# Shaping a minibinder against Ap4A hydrolase

The starting design was a helical minibinder of 90 residues that laid its first helix against the N-terminal region of diadenosine tetraphosphate (Ap4A) hydrolase. All structures and outcomes described here were predicted by computation, and none was measured in an experiment.

Target sequence: MSCPFCHLALDKILEENEEAFAFYDLYPVQKGHTLIVPKRHIITYFEATETEILSIHRLLTSRKKVLDKELQPDGYNIGVNVGEAGGQTVPHLHVHLIPRYNGDIEDPRGGIRKAIPNLVSYP

Starting binder sequence: GAQSLLFEFLMLLYIARGDPGMEFGEPVREFFRKFTDDDAEGKRYFLAIKKQVRSMSDEEFEAFAESFEGLSEKELAAKIKAAFEEAAAQ

Here is the predicted structure of the unmutated complex.
Amino acid sequence: MSCPFCHLALDKILEENEEAFAFYDLYPVQKGHTLIVPKRHIITYFEATETEILSIHRLLTSRKKVLDKELQPDGYNIGVNVGEAGGQTVPHLHVHLIPRYNGDIEDPRGGIRKAIPNLVSYP
Amino acid sequence: GAQSLLFEFLMLLYIARGDPGMEFGEPVREFFRKFTDDDAEGKRYFLAIKKQVRSMSDEEFEAFAESFEGLSEKELAAKIKAAFEEAAAQ
């Protein structure tokens, strides 16, 4: 298995707990874009155990506090891409924590809904 | 070290294969600067490897990615550069 998250370099780890790691996305969409991944190789959010979800949640909460202090973002998007149709590119569960700053796009309304911008557009 | 280089390279391969919008931006440019001091050559390598990995079946891609595991840093860097040169030659 050639999974990059299973080969996660120790010097990239920002924080870890019993079942998860946090690290910055190497190809971020925004300053502070963080990935939180389970240590076990599972592909989708729906394969995670309750303890894995709790470990991920605790890292999300902990990393948000750090990002609040260091970068002072105005908001966040949190999300998971599940399956090819959801845009999953690495077959290892990873939770995105993306800091947002007022003005980083012209109109942020809708948030995650913009991932499918033409869904309601019909000929 | 080898672990860091492997992680960065595998992330590049997976994202380039799965995200048609991945561009030759600053983080990608910085990665290719490990192999060439010419950004035009780096872009040519990026576009070539992206095209190659997007054309692979899942099985071919898995085998390709696995072939870089277990190498020393020097061996890994050399193999990565050779892969870029081979892709660009096609």
């Amino acid at each position: 298995m050639s999974c990059p998250f299973c080969h996660l370099a120790l010097d990239k780890i920002l924080e870890e707990n019993e079942e998860a790691f946090a690290f910055y996305d190497l190809y971020p969409v925004q300053k502070g874009h963080t990935l939180i991944v389970p240590k076990r190789h599972i592909i989708t959010y729906f394969e995670a155990t309750e303890t894995e979800i709790l470990s991920i949640h605790r890292l999300l909460t902990s990393r948000k506090k750090v990002l609040d202090k260091e970068l002072q973002p105005d908001g966040y998007n949190i999300g998971v891409n599940v399956g090819e149709a959801g845009g999953q590119t690495v077959p290892h569960l990873h939770v995105h924590l993306i800091p947002r700053y007022n003005g980083d796009i012209e109109d942020p309304r809708g948030g995650i809904r913009k991932a499918i911008p033409n869904l309601v557009s019909y000929p | 070290g080898a672990q860091s280089l492997l992680f960065e390279f595998l992330m590049l391969l997976y994202i380039a294969r799965g995200d048609p919008g991945m561009e030759f931006g600053e983080p990608v440019r910085e990665f290719f600067r490990k192999f060439t001091d010419d950004d035009a050559e780096g872009k040519r390598y990026f576009l070539a490897i992206k095209k190659q990995v997007r054309s692979m079946s899942d099985e071919e891609f898995e085998a390709f990615a696995e072939s870089f595991e277990g190498l020393s840093e020097k061996e890994l860097a050399a193999k990565i550069k050779a892969a870029f040169e081979e892709a660009a030659a096609q």

On binder helix 1, F7 sat among the target's P4, F5, L8, K12, F23 and L26, and E8 formed a salt bridge with target K12. Binder L10, M11 and Y14 gathered around target P4, while binder L12, I15, M22, P27 and V28 surrounded target Y27. From helix 4, binder E62 and E66 reached the target's first residues, M1 and S2.

Each variant was made from the current lead, meaning the best design up to that point, and was compared with it.

## Helix 4 and the polar contacts of helix 1

The edit E66K left the ranking about the same. Binder E66 had hydrogen-bonded to the backbone of target M1 and rested against target S2, whereas the lysine only grazed S2. Since even a charge reversal was tolerated, these contacts probably contributed little. The edit was not kept.

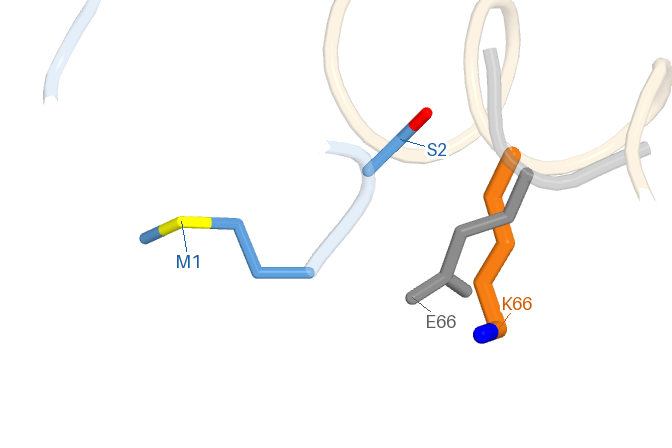
E66K is shown beside target M1 and S2, with the old side chain in gray, the new one in orange and the target's residues in blue. Here and below, any dashes link polar atoms that lie close in one sampled model; some don't hold up in repeat predictions, and the text doesn't count them.

The variant combining S4Y and E66L ranked worse. Binder S4 had lain at the fringe of target A9, D11 and K12, where a tyrosine might have been too bulky, and leucine at binder position 66 had no side-chain group to bond with target M1. The variant could not be placed reliably on the target, so neither explanation could be checked.

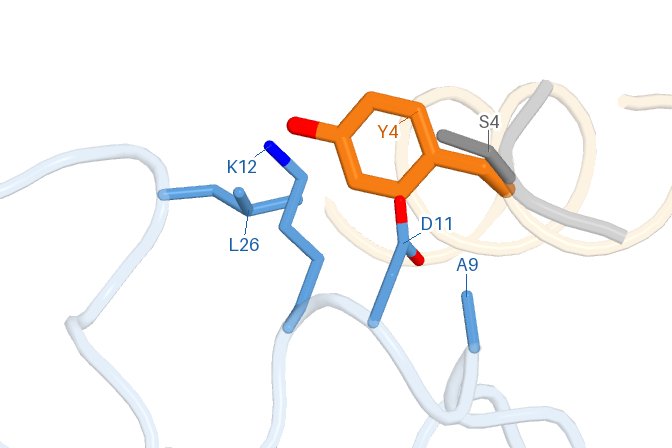
S4Y is shown with target A9, D11, K12 and L26.

Together, Y14E and E66F produced a large predicted loss. Binder Y14 had hydrogen-bonded to target S2 and covered target P4, V90 and P91. A charged glutamate would plausibly suit that nonpolar patch poorly, but no dependable model of the complex emerged, and the effects of the two edits could not be separated.

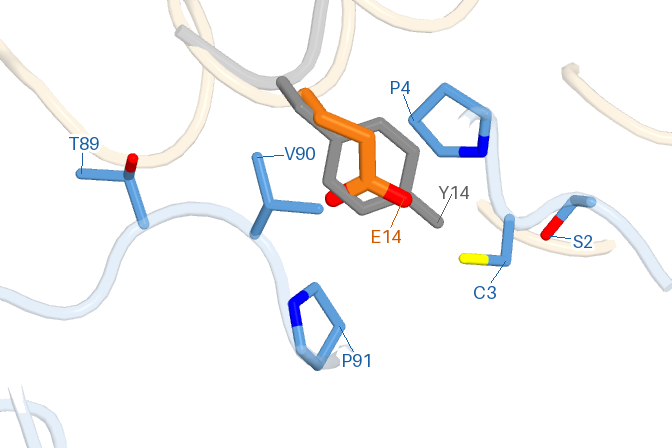
Y14E is shown among target S2, P4, V90, P91 and their neighbors.

For Q3E with E8K, the predicted effect was negative. Binder Q3 had touched target A9, and binder E8 had paired with target K12. Lysine facing lysine could have turned attraction into repulsion, although the new binding arrangement was too uncertain to show it. The starting design remained the current lead.

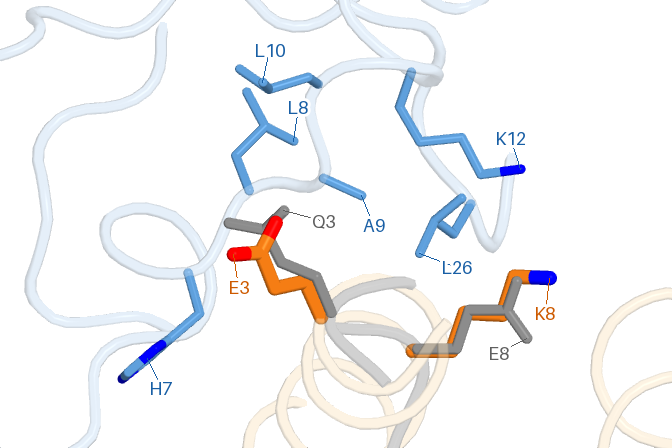
Q3E and E8K are shown with target residues including A9, K12 and L26.

## The surfaces around target P4, K12 and Y27

The pair L10Y and M22F brought a large predicted gain. Binder L10 had contacted only target P4, while the tyrosine spread across target S2, P4 and H7. Binder F22 lay against target Y27, as the methionine had. Nearby, binder Y14 gained packing against target S2, binder E66 shifted its packing from target S2 to M1, and binder E62 lost contact with M1.

Aromatic rings offer broad faces to proline and histidine, so the tyrosine's wider reach was a plausible cause, though this variant alone could not assign the credit. Both edits were carried forward in the new lead.

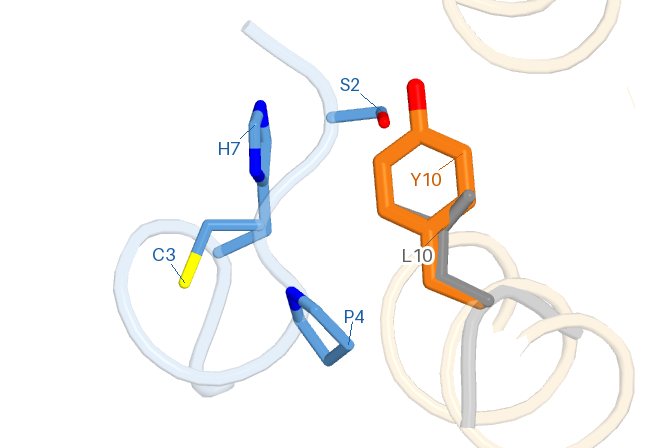
L10Y is shown against target S2, C3, P4 and H7.

Combining Q3A with E8K was predicted to destabilize the complex strongly. In the current lead, binder Q3 hydrogen-bonded to the backbone of target L8 and leaned on A9, but alanine only brushed target H7 and A9. Binder K8 kept contact with target L26 and made a backbone hydrogen bond with target Y27, yet it replaced the salt bridge with a positive charge close to target K12. Repulsion would fit both variants containing E8K, although that edit was never made alone. The pair was dropped.

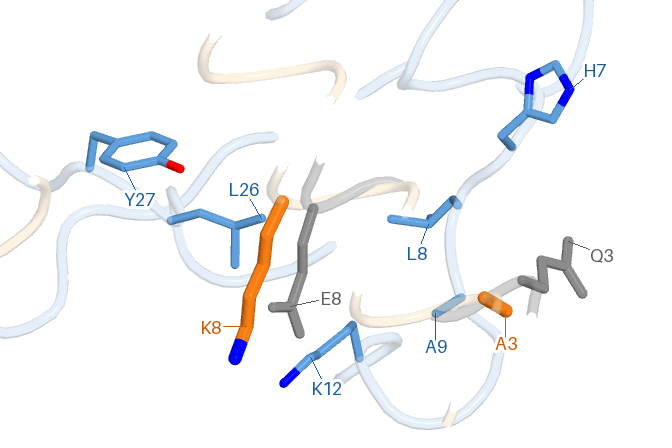
Q3A and E8K are shown with target H7, L8, A9, K12, L26 and Y27.

On its own, Y14W ranked better. The tryptophan kept the tyrosine's hydrogen bond to target S2 and its contacts with target P4 and P91, and it added a hydrogen bond to the S2 backbone. Contact with target V90 disappeared, as did that between binder F7 and target F5. The larger ring and added bond appeared to outweigh those losses, and W14 became part of the current lead.

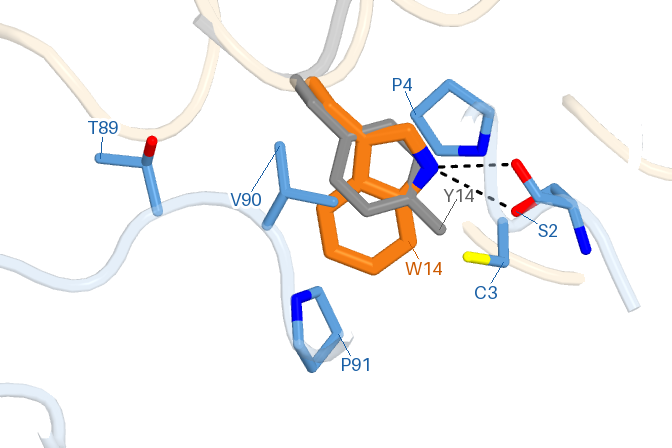
Y14W is shown with target S2, C3, P4, T89, V90 and P91.

## Outside the contact surface

The predicted effect of G1S with A63R was positive. Neither binder position, one at the start of the chain and the other in helix 4, held a persistent contact with the target before or after. The contacts therefore did not explain the gain. Both edits were retained.

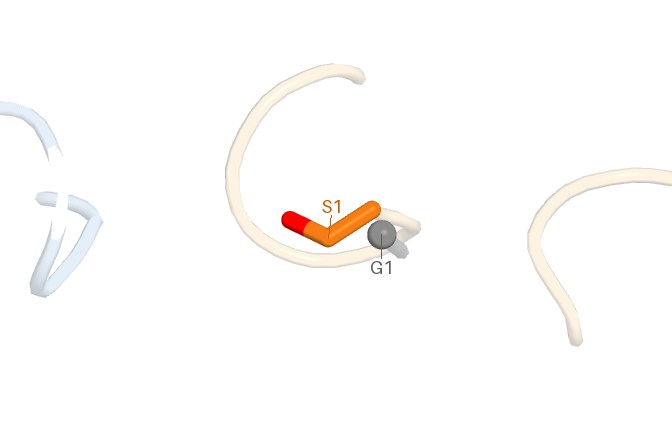
G1S is shown with no target residue near enough to draw.

Y45W, in binder helix 3, made no appreciable difference to the ranking. Neither aromatic side chain engaged the target steadily, which was consistent with a neutral exchange. The current lead kept Y45.

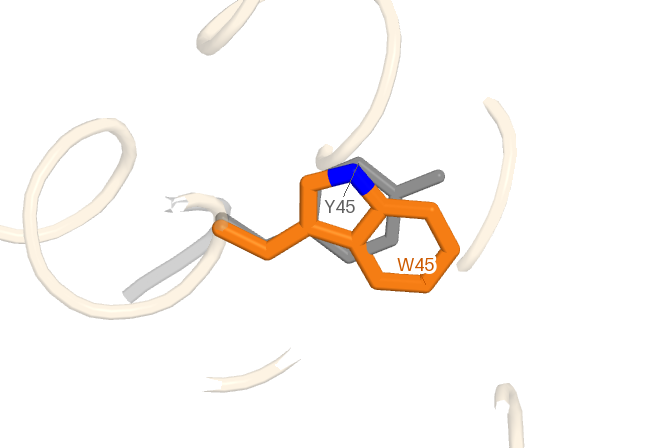
Y45W is shown with no target residue within drawing range.

## The middle of helix 1

The variant carrying F7V and L12I ranked far worse. Binder F7 had spanned target P4, H7, L8, K12, F23 and L26, and the smaller valine no longer reached K12, F23 or L26. Binder E8 also lost its salt bridge to target K12, and binder M11 lost contact with target L26.

Binder I12 sat more closely against target Y27 than the leucine had, and new contacts formed from binder Q3 to target H7 and from binder E8 to target Y27. These did not compensate. An underfilled hydrophobic pocket was the likeliest reading, though neither edit was isolated, and both introduced β-branched residues, which tend to suit helices less well.

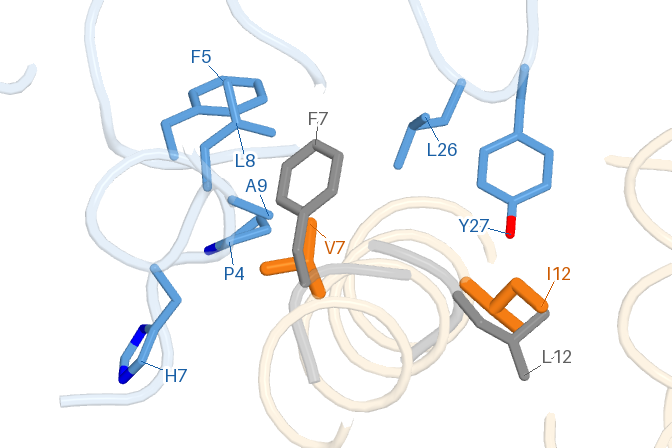
F7V and L12I are shown with target residues including P4, H7, L8, L26 and Y27.

The reversion Y10L caused a large predicted loss. Leucine still touched target P4 and H7 but fell short of S2, and binder W14 lost a hydrogen bond to that same serine. New contacts from binder E66 to target S2 and from binder E69 to target H7 did not make up the difference. This single edit isolated the value of binder Y10 and suggested that it also helped to hold target S2 in position for W14.

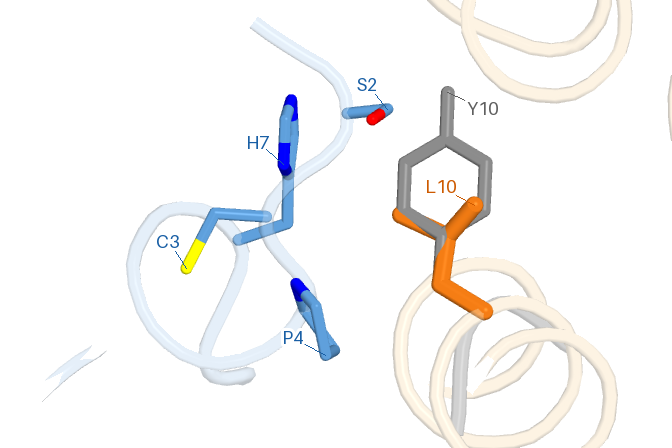
Y10L is shown beside target S2, C3, P4 and H7.

When Q3E accompanied Y10L, the predicted effect was strongly negative. Binder Q3 had been hydrogen-bonding to the backbone of target L8 and L10, whereas glutamate, whose charged side chain cannot donate such bonds, kept only the contact with target A9. Binder position 10 again lost target S2, and binder W14 again lost a hydrogen bond to it. Because Y10L alone had already caused a large loss, the cost of Q3E remained unknown.

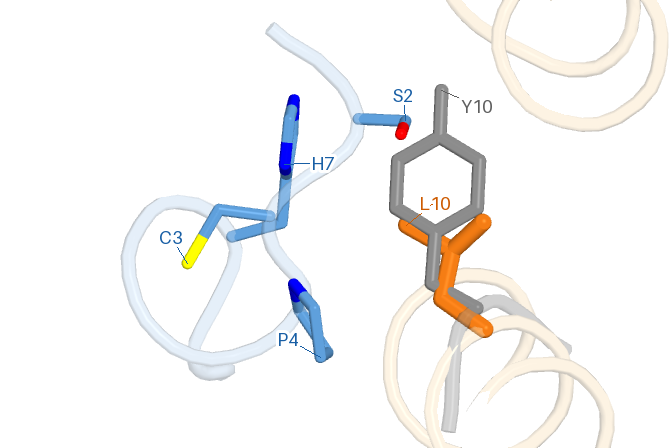
Y10L, from the variant that also carried Q3E, is shown with target S2, C3, P4 and H7.

## Along the target's loops

G18Y and E66F together were predicted to destabilize the complex greatly. Binder Y18 settled against target T89, which the glycine had scarcely reached. Binder F66 gave up the glutamate's hydrogen bond and packing with target M1 and only skimmed S2. Although binder F7 regained target F5, binder W14 lost its hydrogen bonds to target S2 and its contact with target P91. Since E66K had been tolerated earlier, the disturbance around W14 seemed a better explanation than the loss of M1, but either edit could have caused it.

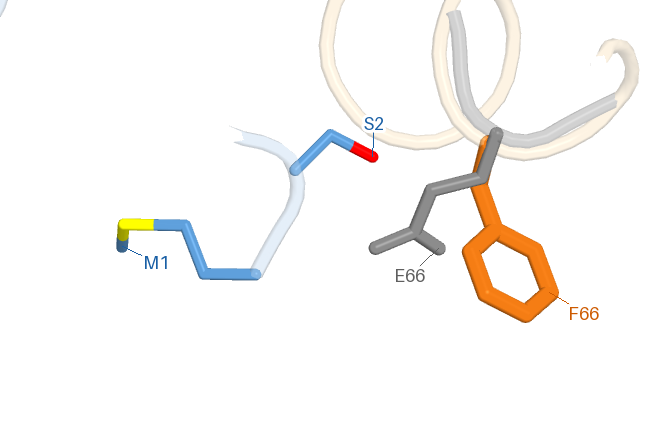
E66F is shown next to target M1 and S2.

With F22I, the predicted effect was essentially neutral. Isoleucine in this binder loop met target Y27 just as phenylalanine had, suggesting that a hydrophobic side chain sufficed without an aromatic ring. The current lead kept F22.

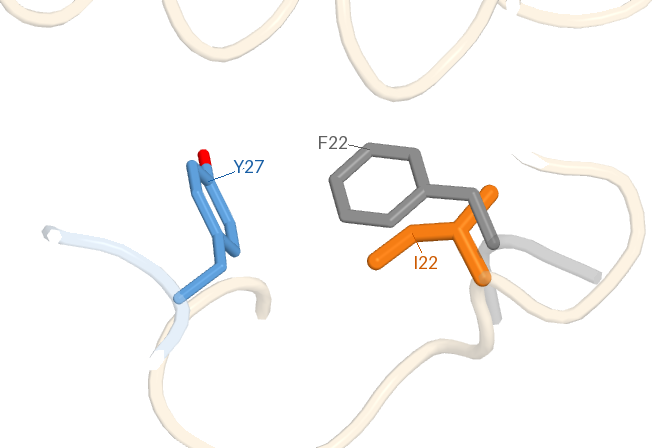
F22I is shown beside target Y27.

The double reversion Y10L and F22M ranked far worse. Methionine preserved the contact with target Y27, but leucine again failed to reach target S2. Binder W14 lost a hydrogen bond to that serine and binder E62 lost its bond to the serine's backbone, while binder E69 gained contact with target H7. Read alongside the single edits, this pointed to position 10 as the main source of the earlier gain from L10Y and M22F.

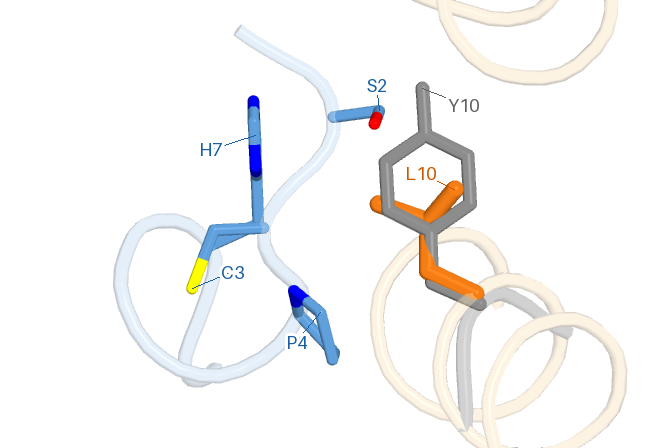
Y10L, from the variant that also carried F22M, is shown with target S2, C3, P4 and H7.

Q3S ranked about level with the current lead and was not adopted. The short serine gave up the glutamine's hydrogen bonds to the backbone of target L8 and L10 and made only glancing contact with target H7 and A9. Those bonds seemed to be worth little, perhaps because water could replace them. By inference, E8K became the likelier cause of the losses in the variants that paired it with edits at position 3.

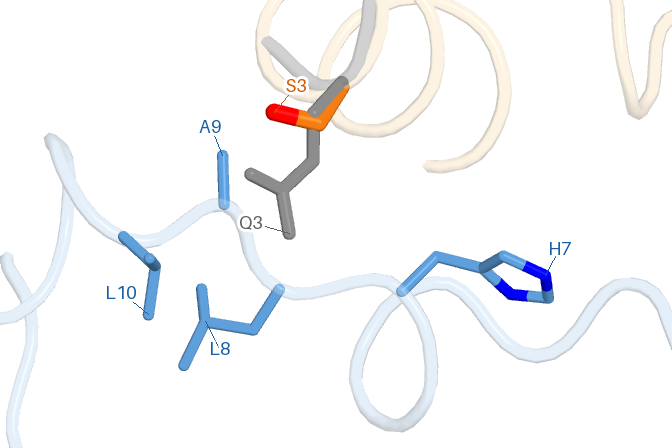
Q3S is shown with target H7, L8, A9 and L10.

W14V led to a large predicted loss. Valine touched target P4 and V90, and binder F7 recovered target F5, but the hydrogen bonds to target S2 and the contact with target P91 were gone. Tyrosine and tryptophan had both linked S2 to P91, so this position appeared to need a large ring bearing a hydrogen-bonding group. The edit was discarded.

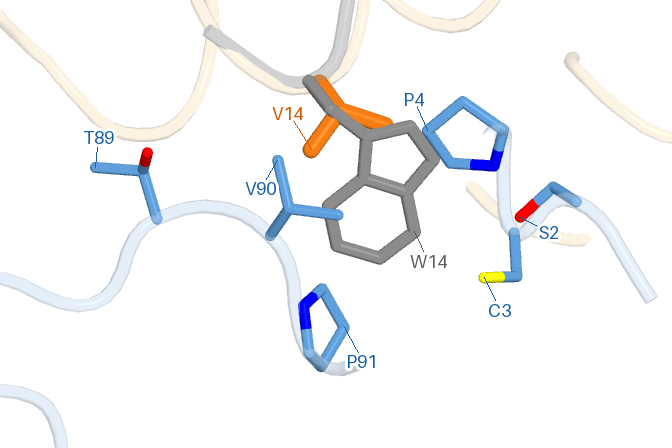
W14V is shown among target S2, C3, P4, T89, V90 and P91.

## The interface as a whole

The best design overall carried G1S, L10Y, Y14W, M22F and A63R. It ranked far better than the starting design, and its interface was predicted with confidence.

Final binder sequence: SAQSLLFEFYMLLWIARGDPGFEFGEPVREFFRKFTDDDAEGKRYFLAIKKQVRSMSDEEFERFAESFEGLSEKELAAKIKAAFEEAAAQ

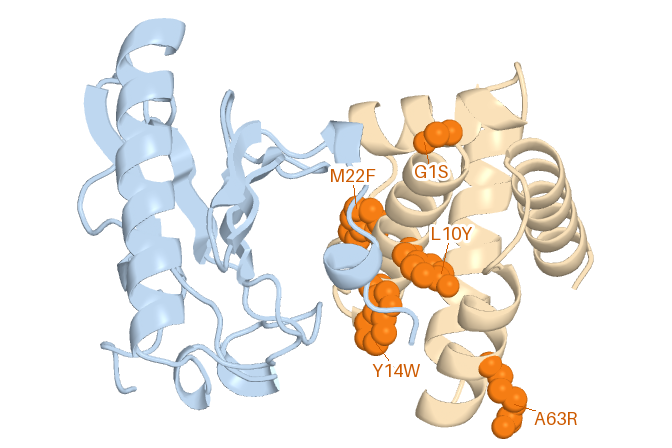
The whole final complex is shown with the target in pale blue, the binder in pale orange and the side chains that differ from the start as orange spheres.

Against this target, the predictions favored an aromatic face on binder helix 1. The clearest evidence was for tyrosine at position 10, covering target S2, P4 and H7, and tryptophan at position 14, bonding to target S2 while reaching P4 and P91. Paired edits also supported phenylalanine at position 7, extending to target F23 and L26, and glutamate at position 8, opposite target K12.

Around target Y27, the favored design had a nonpolar cluster of binder M11, I15, F22, P27 and V28, with isoleucine serving about equally well at position 22. Binder position 3 tolerated serine, and position 66 tolerated lysine in the starting design. The predictions argued against smaller side chains at binder positions 7, 10 and 14, a positive charge facing target K12, and bulky additions that came at the expense of the hydrogen bonds between binder W14 and target S2.